# Substitutions in a nanobody against the RimO TRAM domain

The target is the TRAM domain of ribosomal protein uS12 methylthiotransferase RimO from Protochlamydia amoebophila: KKMIGKKIAVVVEGYHPETELLMIGRHTGQCPDIDGQVLINDGRKVKAFGEIYTVEITDVADYDLVGHVI

The starting binder is a 123-residue nanobody: QVQLQESGGGLVQAGGSLRLSCAASGRTSSLYVMGWFRQAPGKEREFVTAINVGYGSTNYADSVKGRFTISRDNAKNTAYLQMNSLKPEDTAVYYCAGIGLSSRSSGYRFHYWGQGTQVTVSS

Computed backbone of the complex, before any changes:
Amino acid sequence: KKMIGKKIAVVVEGYHPETELLMIGRHTGQCPDIDGQVLINDGRKVKAFGEIYTVEITDVADYDLVGHVI
Amino acid sequence: QVQLQESGGGLVQAGGSLRLSCAASGRTSSLYVMGWFRQAPGKEREFVTAINVGYGSTNYADSVKGRFTISRDNAKNTAYLQMNSLKPEDTAVYYCAGIGLSSRSSGYRFHYWGQGTQVTVSS
């Protein structure tokens, strides 16, 4: 909830495992084995996987952040 | 929480057309993708098509490209599957499905499912 509207650095790792309509990324954190997953609802500006993009967070759930690349 | 309800299934001749509807209700603001899967008797469930709710991009299984079209009416929270040039091989139970977030699931899979609607294509 407090994350909504924040702009964070996210490594965009690839497409969602069940559809190419979404992408999955990981925000840069100190503990890489902890869930830092970000669901990318609009990744149209992504040019290459494995790169860092700025993502604006638009929704939060127990397991995921959701946002779009700006 | 999101509920999905399919309608529009039935019996149709080969070469004919049919339109399925999937109405979403509940917390639909957290629904990002709607789509359709199908399962014929004795076979595994297979992906048919999906649409991104926000920007409208679509994806189709190769077996239905050019014959099936997914669309969405955002005001009604309803996805439609227009099925043209139907073949007996399209006979299946068609399930509406969705990707969304809730406190009980992650967005890494289609989590929301309708009960299914039967489509039967006679030769």
């Amino acid at each position: 909830k407090k994350m909504i509207g924040k702009k964070i650095a996210v490594v965009v790792e690839g497409y969602h495992p069940e559809t190419e309509l979404l992408m999955i990324g990981r925000h840069t954190g100190q503990c890489p084995d902890i869930d830092g997953q970000v669901l990318i609802n609009d990744g149209r500006k992504v040019k290459a996987f494995g790169e860092i993009y700025t993502v604006e967070i638009t929704d939060v759930a127990d397991y995921d952040l959701v946002g779009h690349v700006i | 929480q999101v509920q999905l309800q399919e309608s529009g299934g039935g019996l149709v001749q080969a070469g004919g057309s049919l339109r399925l509807s999937c109405a979403a209700s509940g917390r639909t603001s957290s629904l990002y993708v709607m789509g359709w899967f199908r399962q014929a008797p004795g076979k595994e469930r297979e992906f048919v098509t999906a649409i991104n709710v926000g920007y409208g991009s679509t994806n189709y299984a190769d077996s239905v490209k050019g014959r099936f079209t997914i669309s969405r009416d955002n005001a009604k929270n309803t996805a439609y599957l227009q099925m043209n040039s139907l073949k007996p091989e399209d006979t299946a139970v068609y399930y509406c499905a969705g990707i969304g977030l809730s406190s009980r699931s992650s967005g890494y899979r289609f989590h929301y499912w309708g009960q299914g609607t039967q489509v039967t294509v006679s030769s």

The site on the target combines strand residues, including Ile24, Leu39, Asp59, Ala61, Asp64 and Val66, with loops carrying His16 to Leu22, Asn41 and Asp62. It offers hydrophobic patches among acidic side chains, and all three of the nanobody's CDRs reach it. Numbering runs sequentially along each chain, without an antibody scheme. The structures and effects on binding are all computed estimates, and none has been measured.

## Round 1: L101E

L101E worsens predicted affinity. In CDR3, Leu101 rests against the target's Ala61, Asp64 and Val66. Of these, glutamate keeps only Ala61, and it brings its charge close to target Asp59. Lost packing and repulsion probably both contribute.

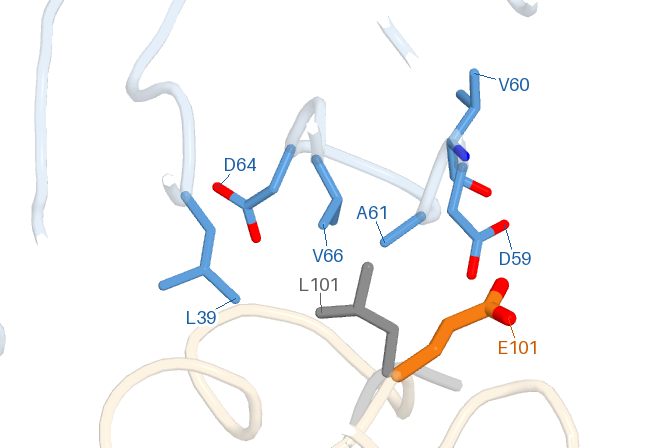
L101E, with the old side chain gray, the new one orange, and target residues including Asp59, Ala61 and Val66 blue. The close-ups each come from a single predicted structure, whose polar contacts are dashed; the description keeps to bonds found in a majority of the models.

## Round 2: S105G

The binder with S105G is expected to bind more avidly than the incumbent, and replaces it. Ser105 in CDR3 only grazes target Tyr63, whereas glycine makes a backbone hydrogen bond to target Asp64. Binder Tyr108 also gains packing against target Leu39 and a hydrogen bond to its backbone. Glycine's small size and conformational freedom may let the loop settle closer.

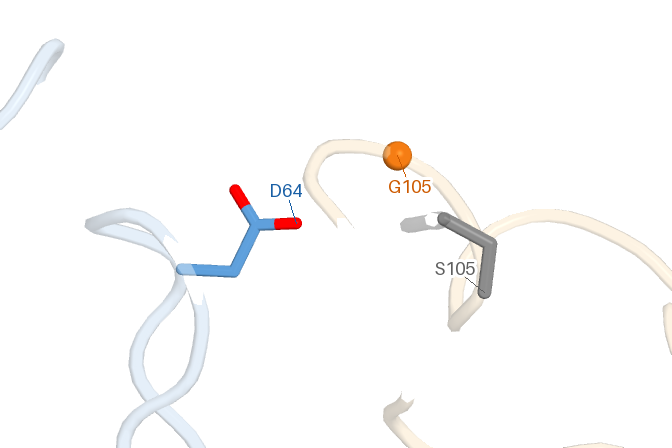
S105G near target Asp64, with the old binder laid onto the new pose.

## Round 3: Y108H

Y108H decreases the binder's computed affinity. Tyr108 in CDR3 lies against the target's Ile24 and Leu39 and bonds to the Leu39 backbone. Histidine instead meets target Gln37 and makes a backbone hydrogen bond to target His16. The smaller, more polar ring seems a poorer cover for the hydrophobic patch.

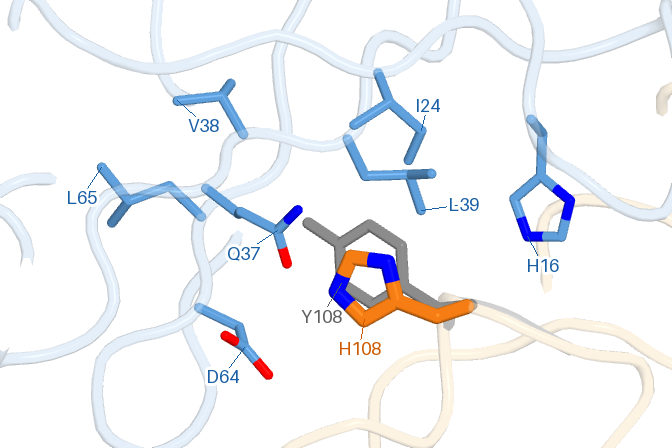
Y108H among target His16, Ile24, Gln37 and Leu39.

## Round 4: G107A

Modelled binding improves after G107A, which joins S105G in the incumbent. This CDR3 residue makes the same backbone hydrogen bond to target His16 before and after, so the contacts do not explain the gain. Alanine may restrain the loop in a useful conformation.

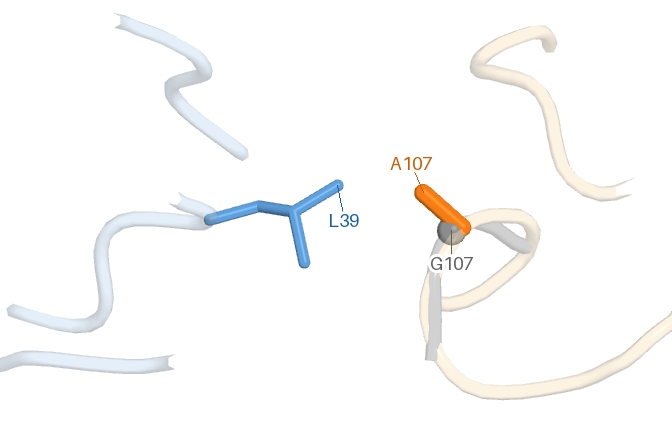
G107A beside target Leu39.

## Round 5: R27V

With R27V, the predicted complex seems about as tightly bound, and the incumbent keeps arginine. Arg27 in CDR1 merely brushes target Asp59, and valine finds no steady partner, suggesting that the position contributes little.

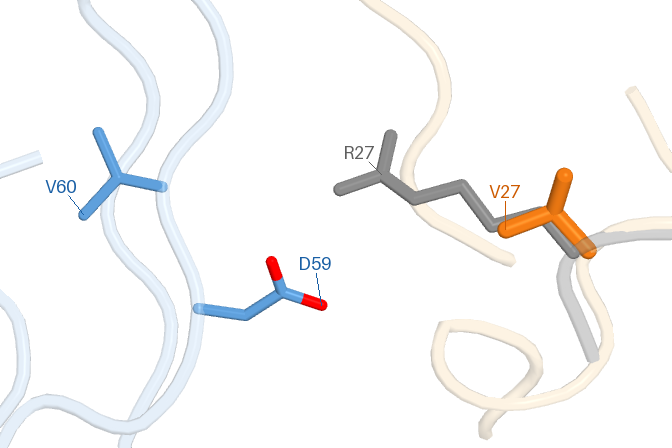
R27V with target Asp59 and Val60.

## Round 6: G105H

The G105H variant's predicted grip is looser than the incumbent's. The backbone bond to target Asp64 gives way to a glancing contact. Hydrogen bonds also disappear between binder Ser30 and target Asp59, and between the binder's Arg104 backbone and target Asp62. A side chain here may disturb how the loop sits.

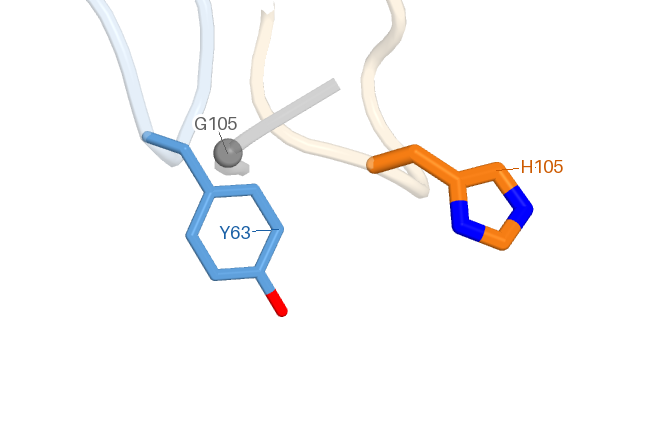
G105H near target Tyr63, with the old binder laid onto the new pose.

## Round 7: L101V

For L101V, computed affinity worsens. In the incumbent, Leu101 spans the target's Asp59, Val60, Ala61 and Val66, while the shorter valine reaches only Ala61 and Val66. Binder Tyr32 also leaves target Leu39. Gains elsewhere, including a salt bridge from binder Arg104 to target Asp35, apparently fail to compensate.

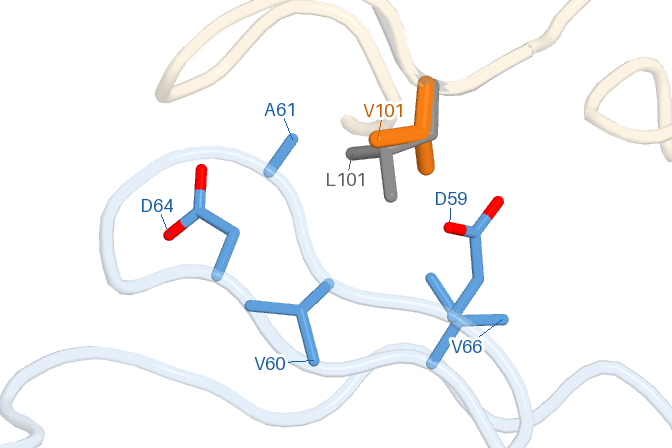
L101V against target Asp59, Val60, Ala61 and Val66.

## Round 8: I99T

The I99T binder is predicted to bind far less avidly than the incumbent. Ile99 in CDR3 sits against target Leu22, but threonine only skims that residue and target His16. Binder Tyr108 and Arg109 gain backbone bonds to His16, while binder Gly105 loses its bond to target Asp64. Giving up hydrophobic contact with Leu22 is a likely cause.

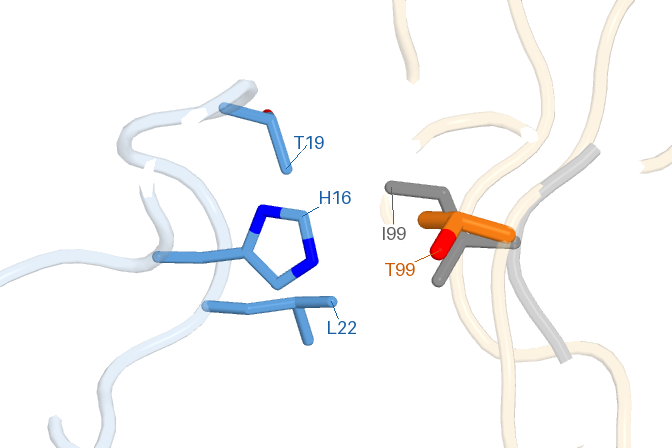
I99T with target His16, Thr19 and Leu22.

## Round 9: G105Y

G105Y lowers the binder's modelled affinity. Like histidine, tyrosine forfeits the backbone bond to target Asp64, and binder Ser30 and Arg104 again lose their bonds to target Asp59 and Asp62. Binder Arg109 picks up contact with target Glu18. Serine, histidine and tyrosine all trail glycine, which suggests that this position is best left without a side chain.

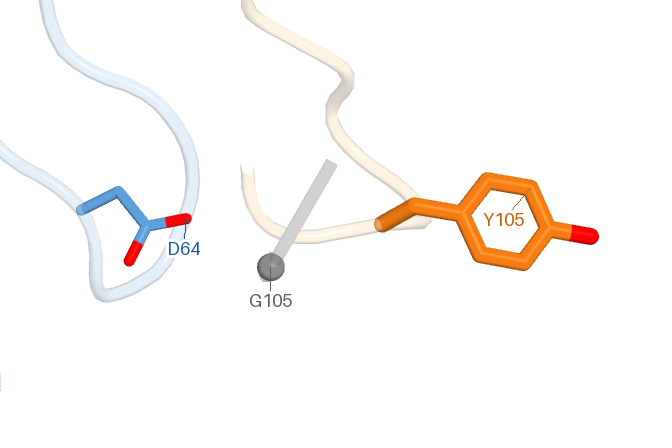
G105Y beside target Asp64.

## Round 10: S102T

Predicted binding deteriorates after S102T. Either residue at this CDR3 position makes only marginal contact with target Ala61, but the backbone bonds from binder Arg104 and Gly105 to target Asp62 and Asp64 vanish. The effect looks indirect, perhaps because threonine's branching favors a different loop shape.

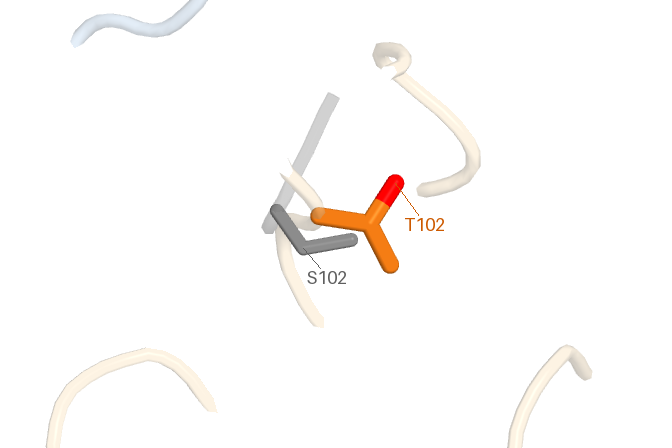
S102T, with no target residue close enough to be drawn.

## Round 11: L101I

With L101I, the modelled complex seems more loosely bound. Isoleucine retains leucine's partners and adds target Asp64. Binder Tyr55 gains a hydrogen bond to target Asp42, and binder Arg104 gains packing against target Asp62. These contacts do not account for the decline, although isoleucine, like valine, branches next to the backbone and may fit less comfortably.

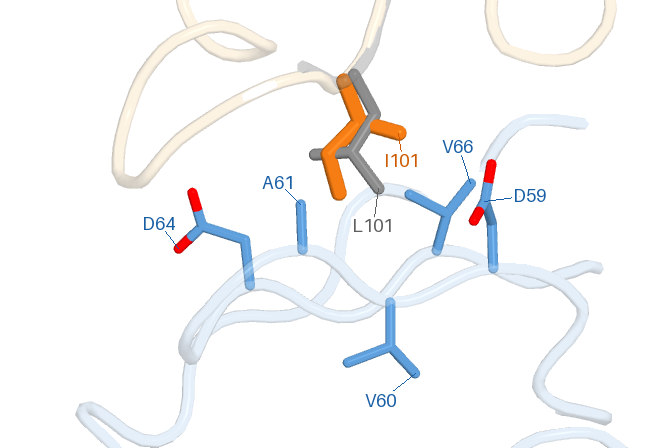
L101I against target Asp59, Val60, Ala61, Asp64 and Val66.

## Round 12: V33N

The V33N variant's computed grip is far looser than before. Val33 in CDR1 nestles against the target's Leu21 and Leu22. Asparagine keeps those neighbors and adds a hydrogen bond to target Thr19, but burying an amide against leucines is probably costly. Although new contacts form elsewhere, binder Ser30, Arg104 and Gly105 all lose their bonds to target aspartates.

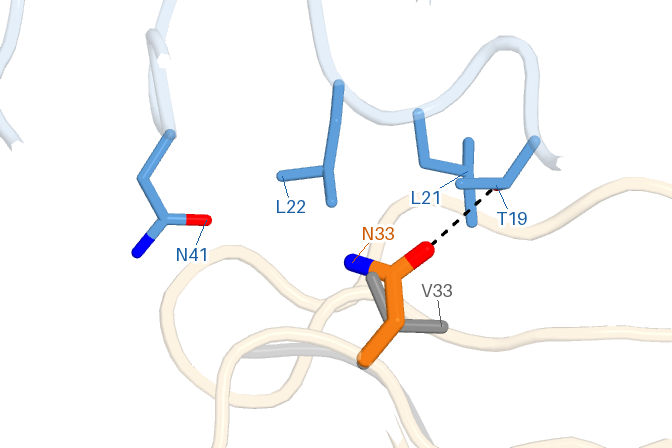
V33N with target Thr19, Leu21 and Leu22.

## Round 13: N52F

For N52F, predicted affinity worsens sharply. Asn52 in CDR2 hydrogen-bonds to the target backbone at Leu21 and Asn41. The phenylalanine variant cannot be placed reliably on the target, so its contacts are unknown. Its ring cannot supply those bonds and may also be too bulky.

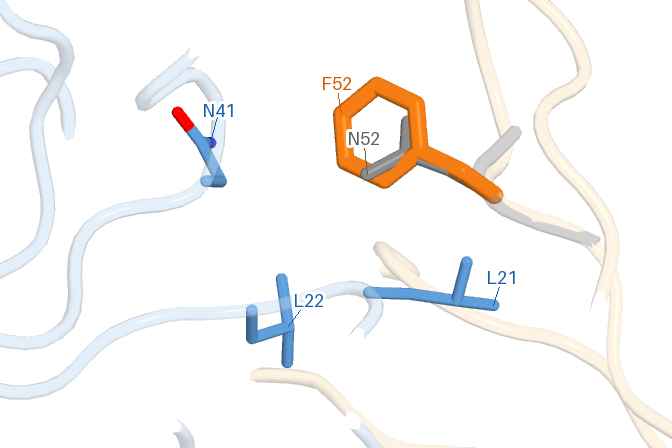
N52F with target Leu21, Leu22 and Asn41.

## Round 14: Y108T

The binder with Y108T is expected to bind much less avidly than the incumbent. Threonine leaves the target's Ile24 and Leu39 and touches Pro17 instead. Binder Ser106 gains hydrogen bonds to target Gln37 and Asp64, while binder Ser30, Leu101 and Arg104 lose contacts. Removing the ring seems both to uncover the patch and to unsettle the wider interface.

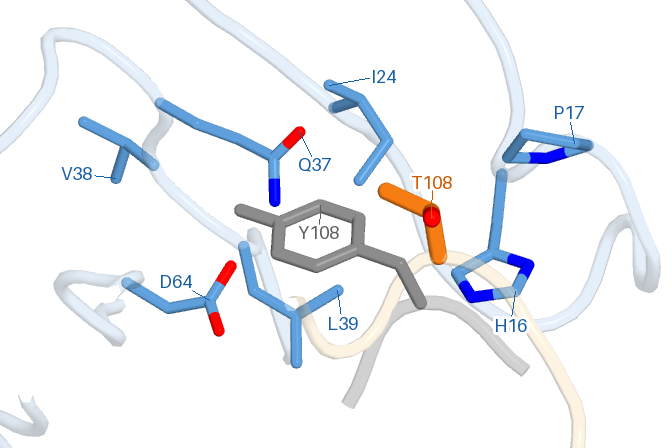
Y108T among target Pro17, Ile24, Gln37 and Leu39.

## Round 15: Y108E

Y108E greatly decreases the binder's predicted affinity. Glutamate lies against target Gln37, hydrogen-bonds to it and makes a backbone bond to target His16, but again the packing with Ile24 and Leu39 is gone. Binder Arg104 and Gly105 lose their backbone bonds too. Polar contacts appear a poor exchange for the ring, and negative charge may be unwelcome on this acidic surface.

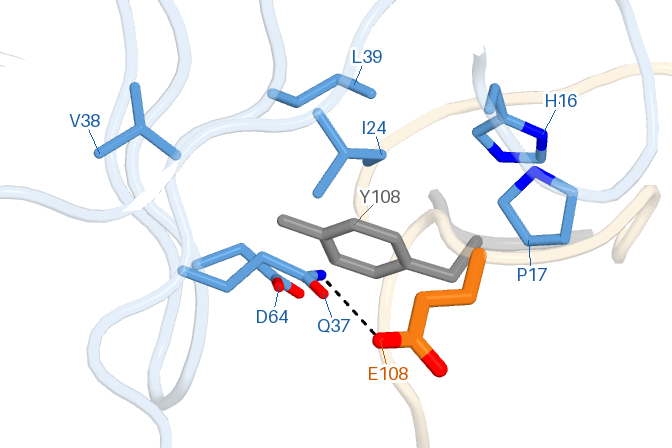
Y108E among target His16, Ile24, Gln37 and Leu39.

## Round 16: S57R

Computed binding improves after S57R, and the variant becomes the incumbent. Ser57 in CDR2 scarcely reaches target Leu21, whereas arginine lies against it, plausibly using the aliphatic part of its long side chain. A salt bridge also appears between a different binder arginine, Arg104, and target Asp35. Either contact could contribute.

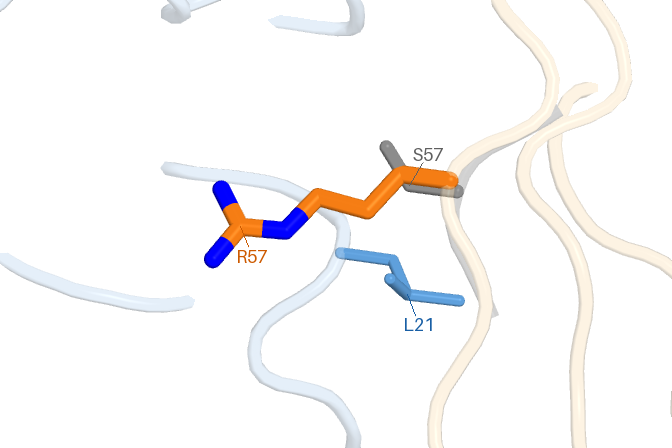
S57R beside target Leu21.

## S57R/S105G/G107A and what the target wants

The best design overall carries S57R/S105G/G107A, has a confidently modelled interface and is predicted to bind far better than the starting nanobody: QVQLQESGGGLVQAGGSLRLSCAASGRTSSLYVMGWFRQAPGKEREFVTAINVGYGRTNYADSVKGRFTISRDNAKNTAYLQMNSLKPEDTAVYYCAGIGLSSRGSAYRFHYWGQGTQVTVSS

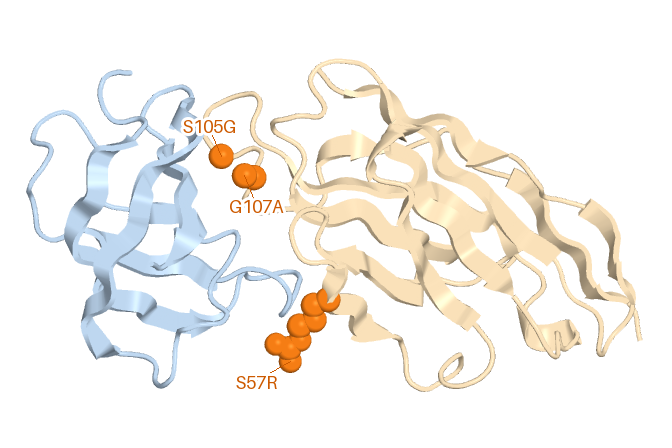
The final complex, with the target pale blue, the binder pale orange and the side chains changed by S57R/S105G/G107A as orange spheres.

The predictions favor a binder that covers the target's hydrophobic patches with well-fitted side chains. Val33, Ile99 and the long Arg57 serve the target's Leu21 and Leu22, and the Tyr108 ring covers its Ile24 and Leu39. At binder position 101, beside target Ala61, leucine is preferred even to its close relatives.

Around that packing, the favored design keeps a small hydrogen-bonding side chain at Asn52 and retains the bonds from Ser30 and Tyr32 to target Asp59, although neither of those two positions is varied. CDR3 does best with Ser102, Gly105 and Ala107, in a loop whose backbone bonds to the target's His16, Asp62 and Asp64. The predictions argue against glutamate at binder positions 101 and 108, polar replacements at 33 and 99, bulk at 52 and 105, and branching next to the backbone at 101 and 102.